Changes to a minibinder against a Paenibacillus DUF2500 protein

A tryptophan stands out from one helix of the target, a DUF2500 domain-containing protein from Paenibacillus. Leucines line the helix leading up to it, and the neighbouring strands and loops carry several arginines. The binder is an 83-residue, three-helix miniprotein.

Target sequence, possibly a single domain: MFLVFWLGALLYNLVRGLRRWSFNNASPLEEVFCTAVTRRARVTGGAFNRPSHTDYFITFEMGDGQRLELRVPDEEYGGIVEGDRGVLTHKGTRFKGFRRHSAG

Starting binder: SEDEEEDEEYIKEVDELEEEFEKSESYDAVEMVEDNQEQMREIMKQFDENPEEREKAREAIREYRKVVLAVLKFMLKVNKAEN

Computed backbone of the complex, before any changes:
């Protein structure tokens, strides 16, 4: 096992994450009509001596067919059901809110 | 053990920074942190069986953690300055 290779991959992914965060900071705040089409959970951790936690993601489909998967807070995830229509507020790939429209 | 206590202290410090990002709704930053933490755990597992390699990996990870904390604190400072 080459430690330098693993450390290089680790640093690369840190820089990639930093770049995504910077891009999102520079992105406009957008409000778009969409449908919540897919929900998924990702469990991370859970090794011995380490608590696991669950990350929640929702894929939103816009009117033009584009899809955007965003990580959402636990509180929001529980309140969004597949098929819900509403207004997504986001900044690049950063979730800011989803307002469900009951009429639609 | 001493290594487990060191890991717990680092994780606690990162968790506090993550909490700040969650408060500012910077979920991209939270995702970056959690992905990085998982990758570090995987590296330590890859070198766990060889005491000499494990020690080298642990030393490298210890230095890398300093970089991660500096990056997170910088990101948080930038976020607060934009408000």
């Amino acid at each position: 096992m080459f430690l330098v290779f693993w450390l290089g991959a680790l640093l690369y992914n840190l820089v990639r994450g930093l770049r995504r965060w910077s891009f999102n900071n520079a992105s406009p705040l957008e409000e778009v009509f969409c449908t919540a089409v897919t929900r998924r959970a990702r469990v991370t951790g859970g090794a011995f001596n380490r608590p696991s936690h669950t990350d929640y993601f929702i894929t939103f489909e816009m009117g033009d067919g584009q899809r955007l998967e965003l990580r959402v807070p636990d509180e929001e995830y529980g309140g969004i059901v597949e098929g819900d229509r509403g207004v997504l507020t986001h900044k690049g790939t950063r979730f800011k809110g989803f307002r469900r429209h009951s009429a639609g | 053990s001493e290594d487990e206590e060191e890991d717990e202290e680092y994780i606690k410090e990162v968790d506090e920074l993550e909490e700040e990002f969650e408060k500012s709704e910077s979920y991209d930053a939270v995702e970056m942190v959690e992905d990085n933490q998982e990758q570090m755990r995987e590296i330590m597992k890859q070198f766990d069986e060889n005491p000499e390699e494990r020690e080298k990996a642990r030393e490298a990870i210890r230095e890398y953690r300093k970089v991660v904390l500096a990056v997170l604190k910088f990101m948080l400072k930038v976020n607060k300055a934009e408000n």

All structures and binding effects described here come from computation rather than measurement. Each candidate is made from the current lead, initially the starting binder, and is compared with it.

(1) The binder is changed by A29->Y + Y64->K, and the predicted result is impaired binding. In helix 3, Y64 lies against target L10, L11 and L14 and hydrogen-bonds to the L10 backbone; lysine reaches only W6 and L10. Y29, in helix 2, merely grazes target R71, and the pose shifts. A charge among leucines is a plausible cause, though the larger residue at 29 may contribute.

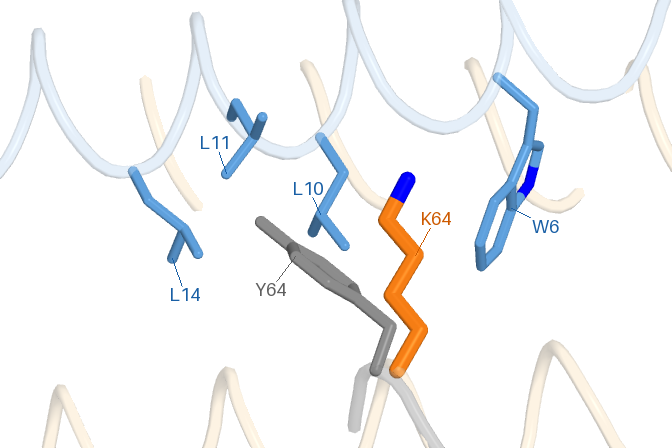
Y64->K beside target W6, L10, L11 and L14, with the old side chain in gray, the new in orange and target residues in blue. Throughout, dashed lines are the polar contacts of just the one model drawn; a bond that most other predictions lack is treated as absent in the text.

(2) The binder bearing F47->Y + I61->L is expected to stick about as well as the current lead. F47, in helix 2, rests on target F2, L3 and W6, whereas tyrosine retains only W6. Position 61 stays at the margin of target L10 with either side chain. This end of the interface seems to tolerate some loss of packing.

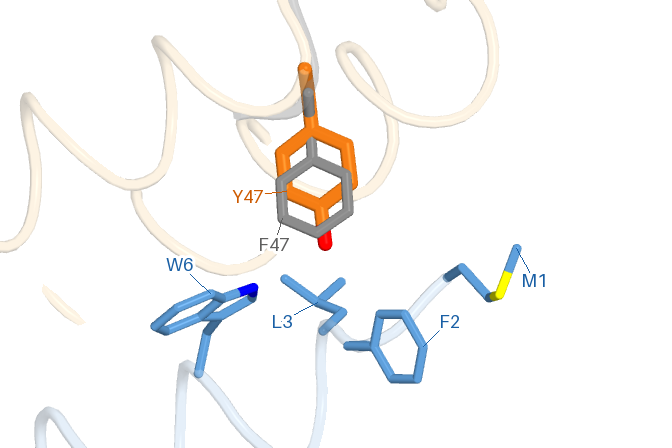
F47->Y near target M1, F2, L3 and W6, with the old binder laid onto the new pose.

(3) The computed affinity of the D28->W + V68->I variant sinks far below that of the current lead. D28, in helix 2, touches target W21, hydrogen-bonds to N24 and forms a salt bridge with R94, while V68 only brushes target L14. The variant has no reliable pose, so its contacts cannot be read. Losing the aspartate's polar bonds is the likelier explanation, since tryptophan is bulky and uncharged.

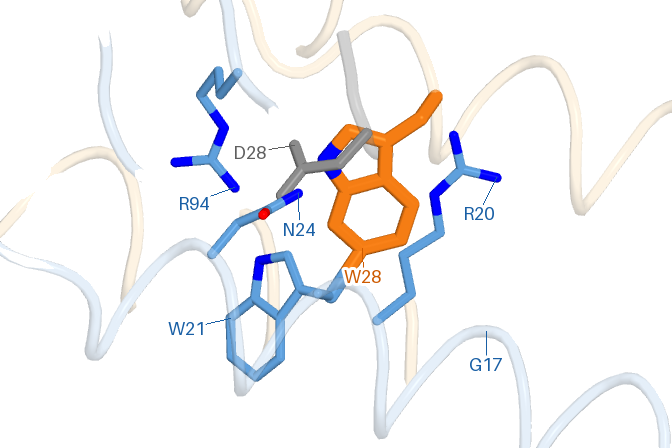
D28->W with target G17, R20, W21, N24 and R94.

(4) The binder is altered by I11->E + E25->G, which leaves its modelled grip essentially as it was. Glycine gives up the salt bridge from loop residue E25 to target K96, and position 11 in helix 1 loses its faint contact with target R50. Binder D15 meanwhile pairs with R50. The K96 bridge may be dispensable, or the new pair may offset it.

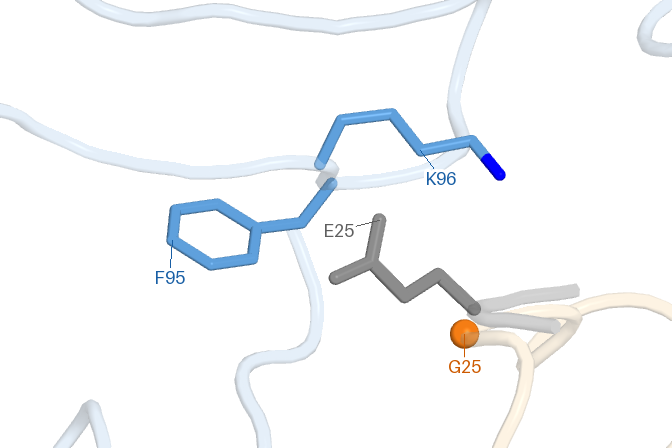
E25->G beside target F95 and K96.

(5) With E25->D + M32->K, the prediction is a large impairment. The shorter aspartate no longer bridges to target K96. M32, in helix 2, covers target L14 and G17; lysine abandons L14 and brings its charge near target R16. Because candidate 4 loses the K96 bridge without harm, suspicion falls mainly on the lysine, which replaces hydrophobic contact with likely repulsion.

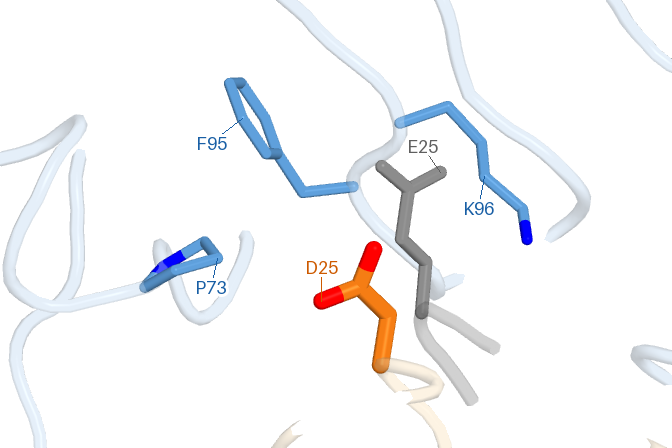
E25->D with target P73, F95 and K96.

(6) The binder carrying Y27->F + D35->E should, by prediction, hold on much as the current lead does. Both positions are in helix 2. Phenylalanine sits on target P73 just as tyrosine does, suggesting that the hydroxyl matters little. E35 gains a salt bridge to target R20, and binder D15 and E18 pair with target R50, yet these additions bring no evident benefit.

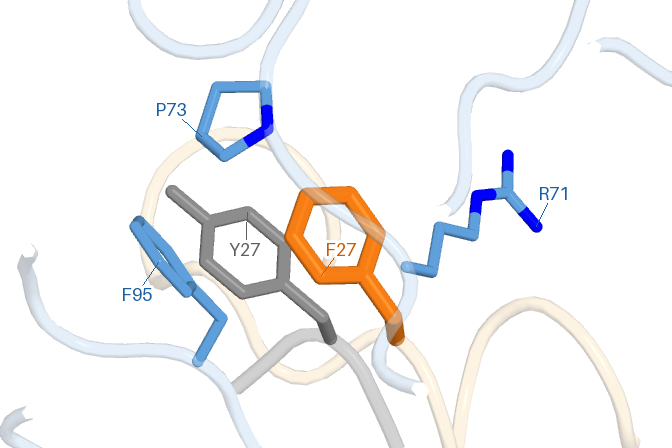
Y27->F near target R71, P73 and F95.

(7) For R41->K + V68->K, predicted affinity stays roughly level. R41, in helix 2, presses against the like-charged target R50; lysine lies on F48 instead but remains positive. K68 settles against target L14, presumably through its aliphatic stem. Elsewhere contacts are traded, with binder Q46 gaining a hydrogen bond to target W6 and binder N79 losing one to target N25.

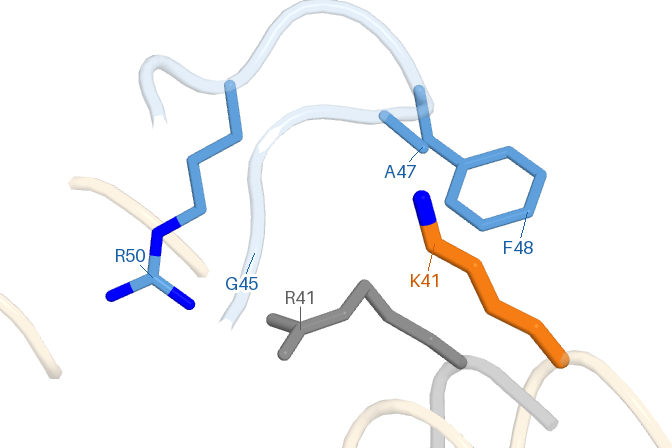
R41->K with target G45, A47, F48 and R50.

(8) Introducing D28->H + V78->T greatly loosens the computed grip, and no dependable pose emerges. Histidine lacks the negative charge that D28 offers target R94, while threonine puts a hydroxyl where V78, in helix 3, meets target W21. Either could be harmful, although the resemblance to candidate 3 points toward position 28.

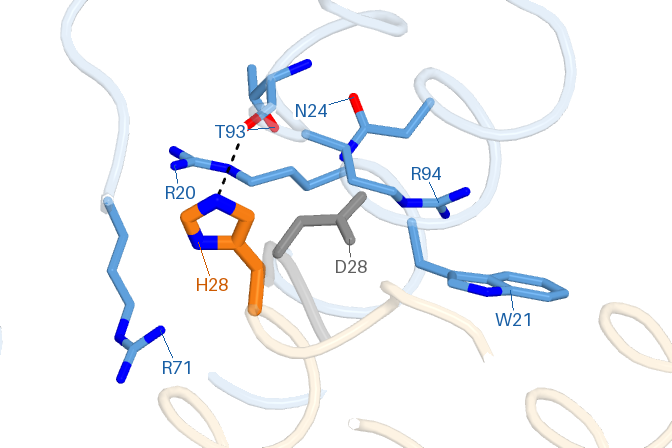
D28->H among target R20, W21, N24, R71, T93 and R94.

(9) The changes E34->Q + M40->S have no net effect on predicted binding. E34, in helix 2, bonds to target H53 and R71 but also sits near the acidic D55. Glutamine keeps a hydrogen bond to R71, and relief of repulsion may balance the lost salt bridge. Serine at 40 largely relinquishes methionine's contact with target L10, apparently at little cost.

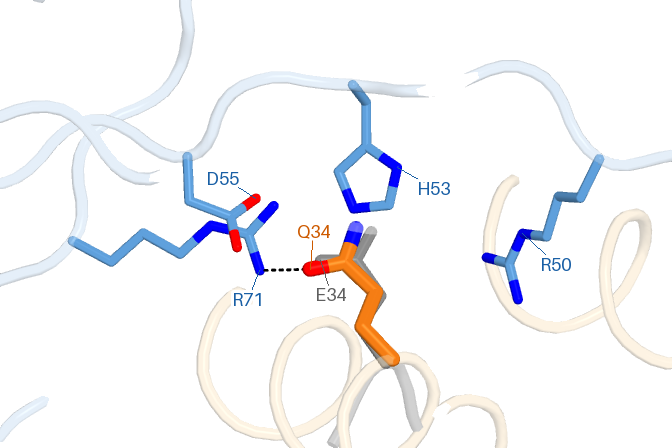
E34->Q with target R50, H53, D55 and R71.

(10) A binder with A29->T + E34->Q is likewise modelled to stick as well as the current lead. Threonine, like alanine, only skims target W21. Q34 now has just glancing contact with target H53, D55 and R71, which strengthens the inference that the glutamate's bonds contribute little overall.

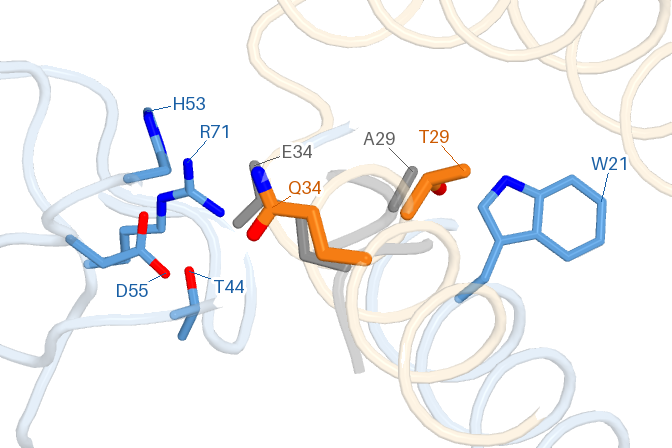
E34->Q and A29->T near target W21, T44, H53, D55 and R71.

(11) The affinity of the R41->V + F47->N variant is predicted to rise, and it becomes the current lead. Valine lies on target A47 and F48 and removes the positive charge beside R50, which pairs with binder D15 and E18. Asparagine gives up the aromatic packing on target F2, L3 and W6. A neutral, hydrophobic residue at 41 is thus the more plausible source of the gain; the R50 bridges alone seem insufficient, since candidate 6 also has them.

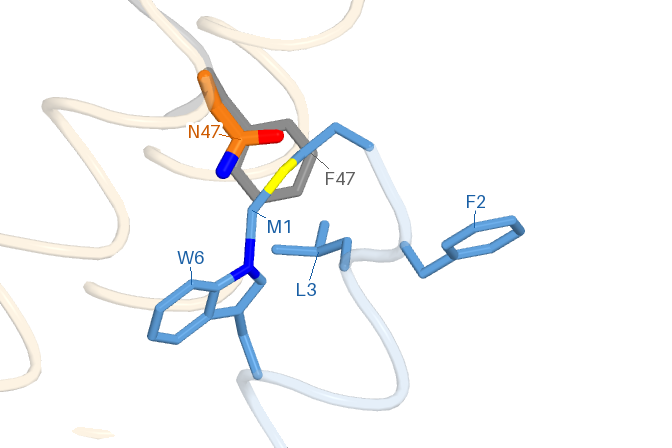
F47->N beside target M1, F2, L3 and W6.

(12) The binder is altered by E31->A + V71->I, and its predicted grip loosens. Alanine removes the salt bridge from E31, in helix 2, to target R20. Isoleucine, in helix 3, contacts target L18 just as valine does. The lost charge pair is the more apparent cause, though an effect of the extra bulk cannot be excluded.

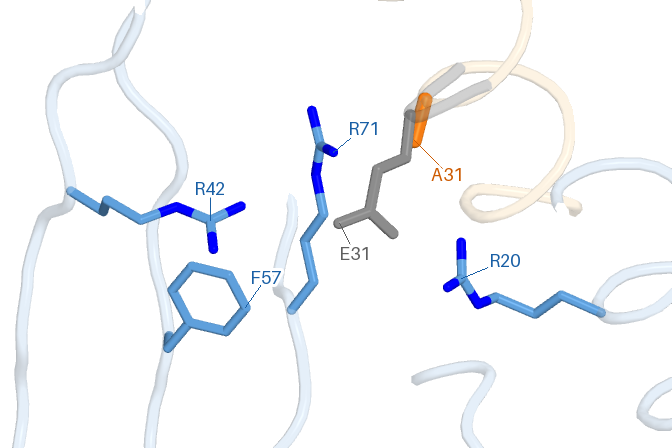
E31->A with target R20, R42, F57 and R71.

(13) From A29->V + E82->Q follows a predicted enhancement, and both changes pass into the current lead. Neither original residue has steady contact with the target. V29 now nestles against target W21, as binder D28 and N79 lose their packing on that ring, and Q82 lightly touches target N25. Valine may suit the indole better than the polar threonine or large tyrosine tried earlier, but removing the charge at 82 could also help.

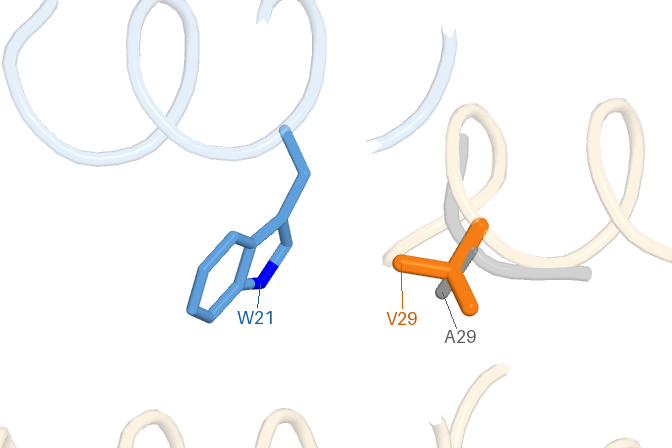
A29->V beside target W21.

(14) The binder bearing S26->V + N47->F is expected to stick better and takes over as the current lead. Restored F47 spreads across target M1, F2, L3 and W6, which asparagine scarcely engages. V26, in the loop, has only slight contact with target W21 and R94, though neighbouring Y27 now leans on R94. Renewed hydrophobic packing offers a ready explanation, but the two changes are not separated.

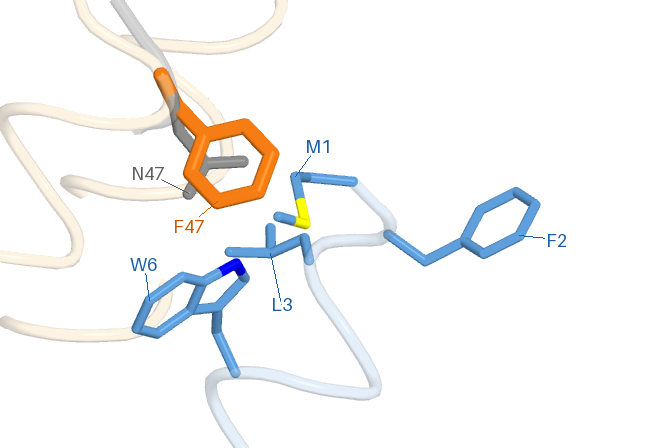
N47->F with target M1, F2, L3 and W6.

(15) With S24->R + D28->A, modelled affinity falls far below that of the current lead. Alanine retains contact with target R20 but forfeits the bonds to N24 and R94, and binder Y27 leaves R94 and F95. R24, in helix 1, hovers near the basic target R94 and K96. Large losses now accompany both small and bulky replacements of D28, implicating the aspartate itself, although each comes with a second change.

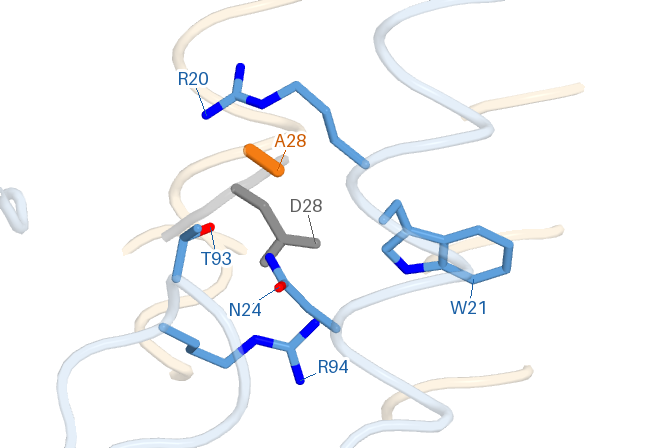
D28->A among target R20, W21, N24, T93 and R94.

(16) Applying E22->Y + V30->P loosens the predicted grip. Both original residues engage target R71: E22 by a salt bridge from helix 1, and V30 by packing from helix 2. Tyrosine finds no lasting partner, proline hardly reaches the arginine, and binder E31 also loses its contact there. Weaker engagement of R71 probably explains the decline, perhaps compounded by proline's constraint on the helix.

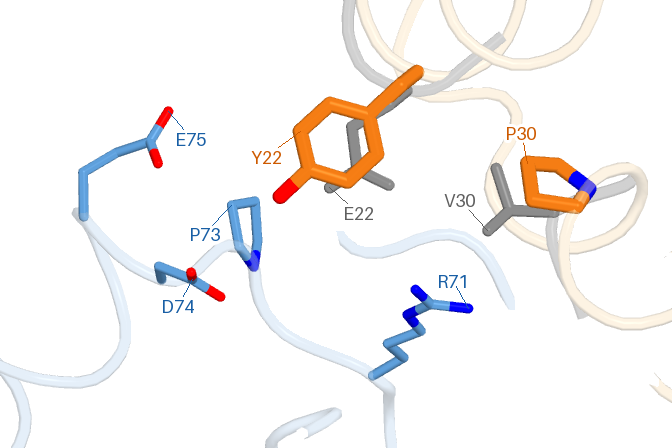
E22->Y and V30->P near target R71, P73, D74 and E75.

(17) The binder is changed by E18->D + E22->R, with impaired binding as the computed result. Shortening E18, in helix 1, breaks its salt bridge to target R50, while R22 turns attraction to target R71 into like-charge proximity. This face of the helix appears to need acids long enough to reach the arginines.

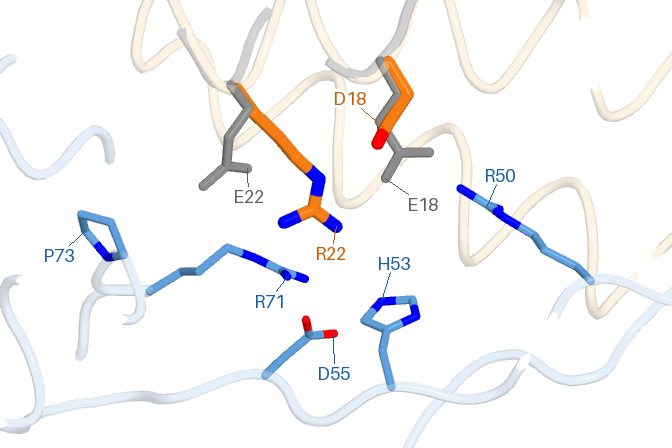
E22->R and E18->D with target R50, H53, D55, R71 and P73.

(18) The binder carrying Q46->L + M75->V is predicted to stick less well than the current lead. L46, in helix 2, keeps the contact with target W6 and adds M1. In helix 3, M75 spans target L18 and W21, whereas valine reaches only W21, from which binder F74 also withdraws. Thinner packing around this tryptophan is the likelier cause.

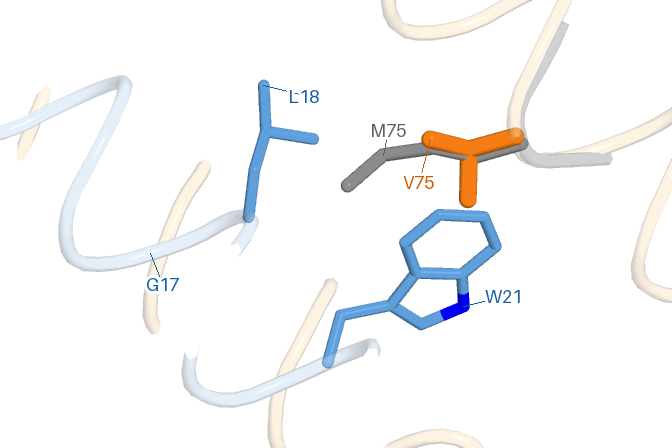
M75->V beside target G17, L18 and W21.

The best design overall is candidate 14, which carries S26->V + A29->V + R41->V + E82->Q relative to the start, with F47 restored. It is predicted to bind far better than the starting binder, through a confidently modelled interface.

Final binder: SEDEEEDEEYIKEVDELEEEFEKSEVYDVVEMVEDNQEQMVEIMKQFDENPEEREKAREAIREYRKVVLAVLKFMLKVNKAQN

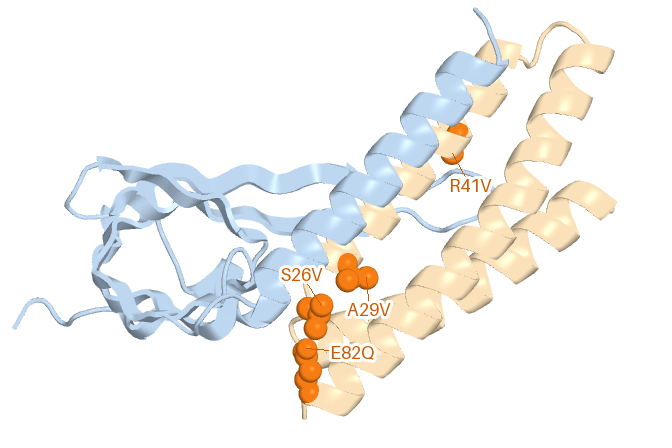
The whole final complex, with the target in pale blue, the binder in pale orange and the side chains that differ from the start as orange spheres.

The predictions favor hydrophobic coverage of the target helix, with acidic groups facing the nearby arginines. Because changes come in pairs, the preference at any single position remains an inference. On the binder, valine at 29 and a long hydrophobic side chain at 75 suit target W21, assisted by F74 and V78. Binder M32 and Y64 cover the target's leucines, phenylalanine at 47 fits the patch around target W6, and a small neutral hydrophobe at 41 suits target A47 and F48.

Among polar positions, the strongest case is for aspartate at binder position 28, facing target N24 and R94. Glutamates at 18, 22 and 31 are favored opposite target R50, R71 and R20, respectively, while positions 25, 34 and 40 appear more tolerant. The predictions argue against replacing D28, placing positive charge at 22, 32 or 64, shortening the side chains at 18 or 75, and putting proline at 30. Additional salt bridges do not by themselves ensure better predicted binding.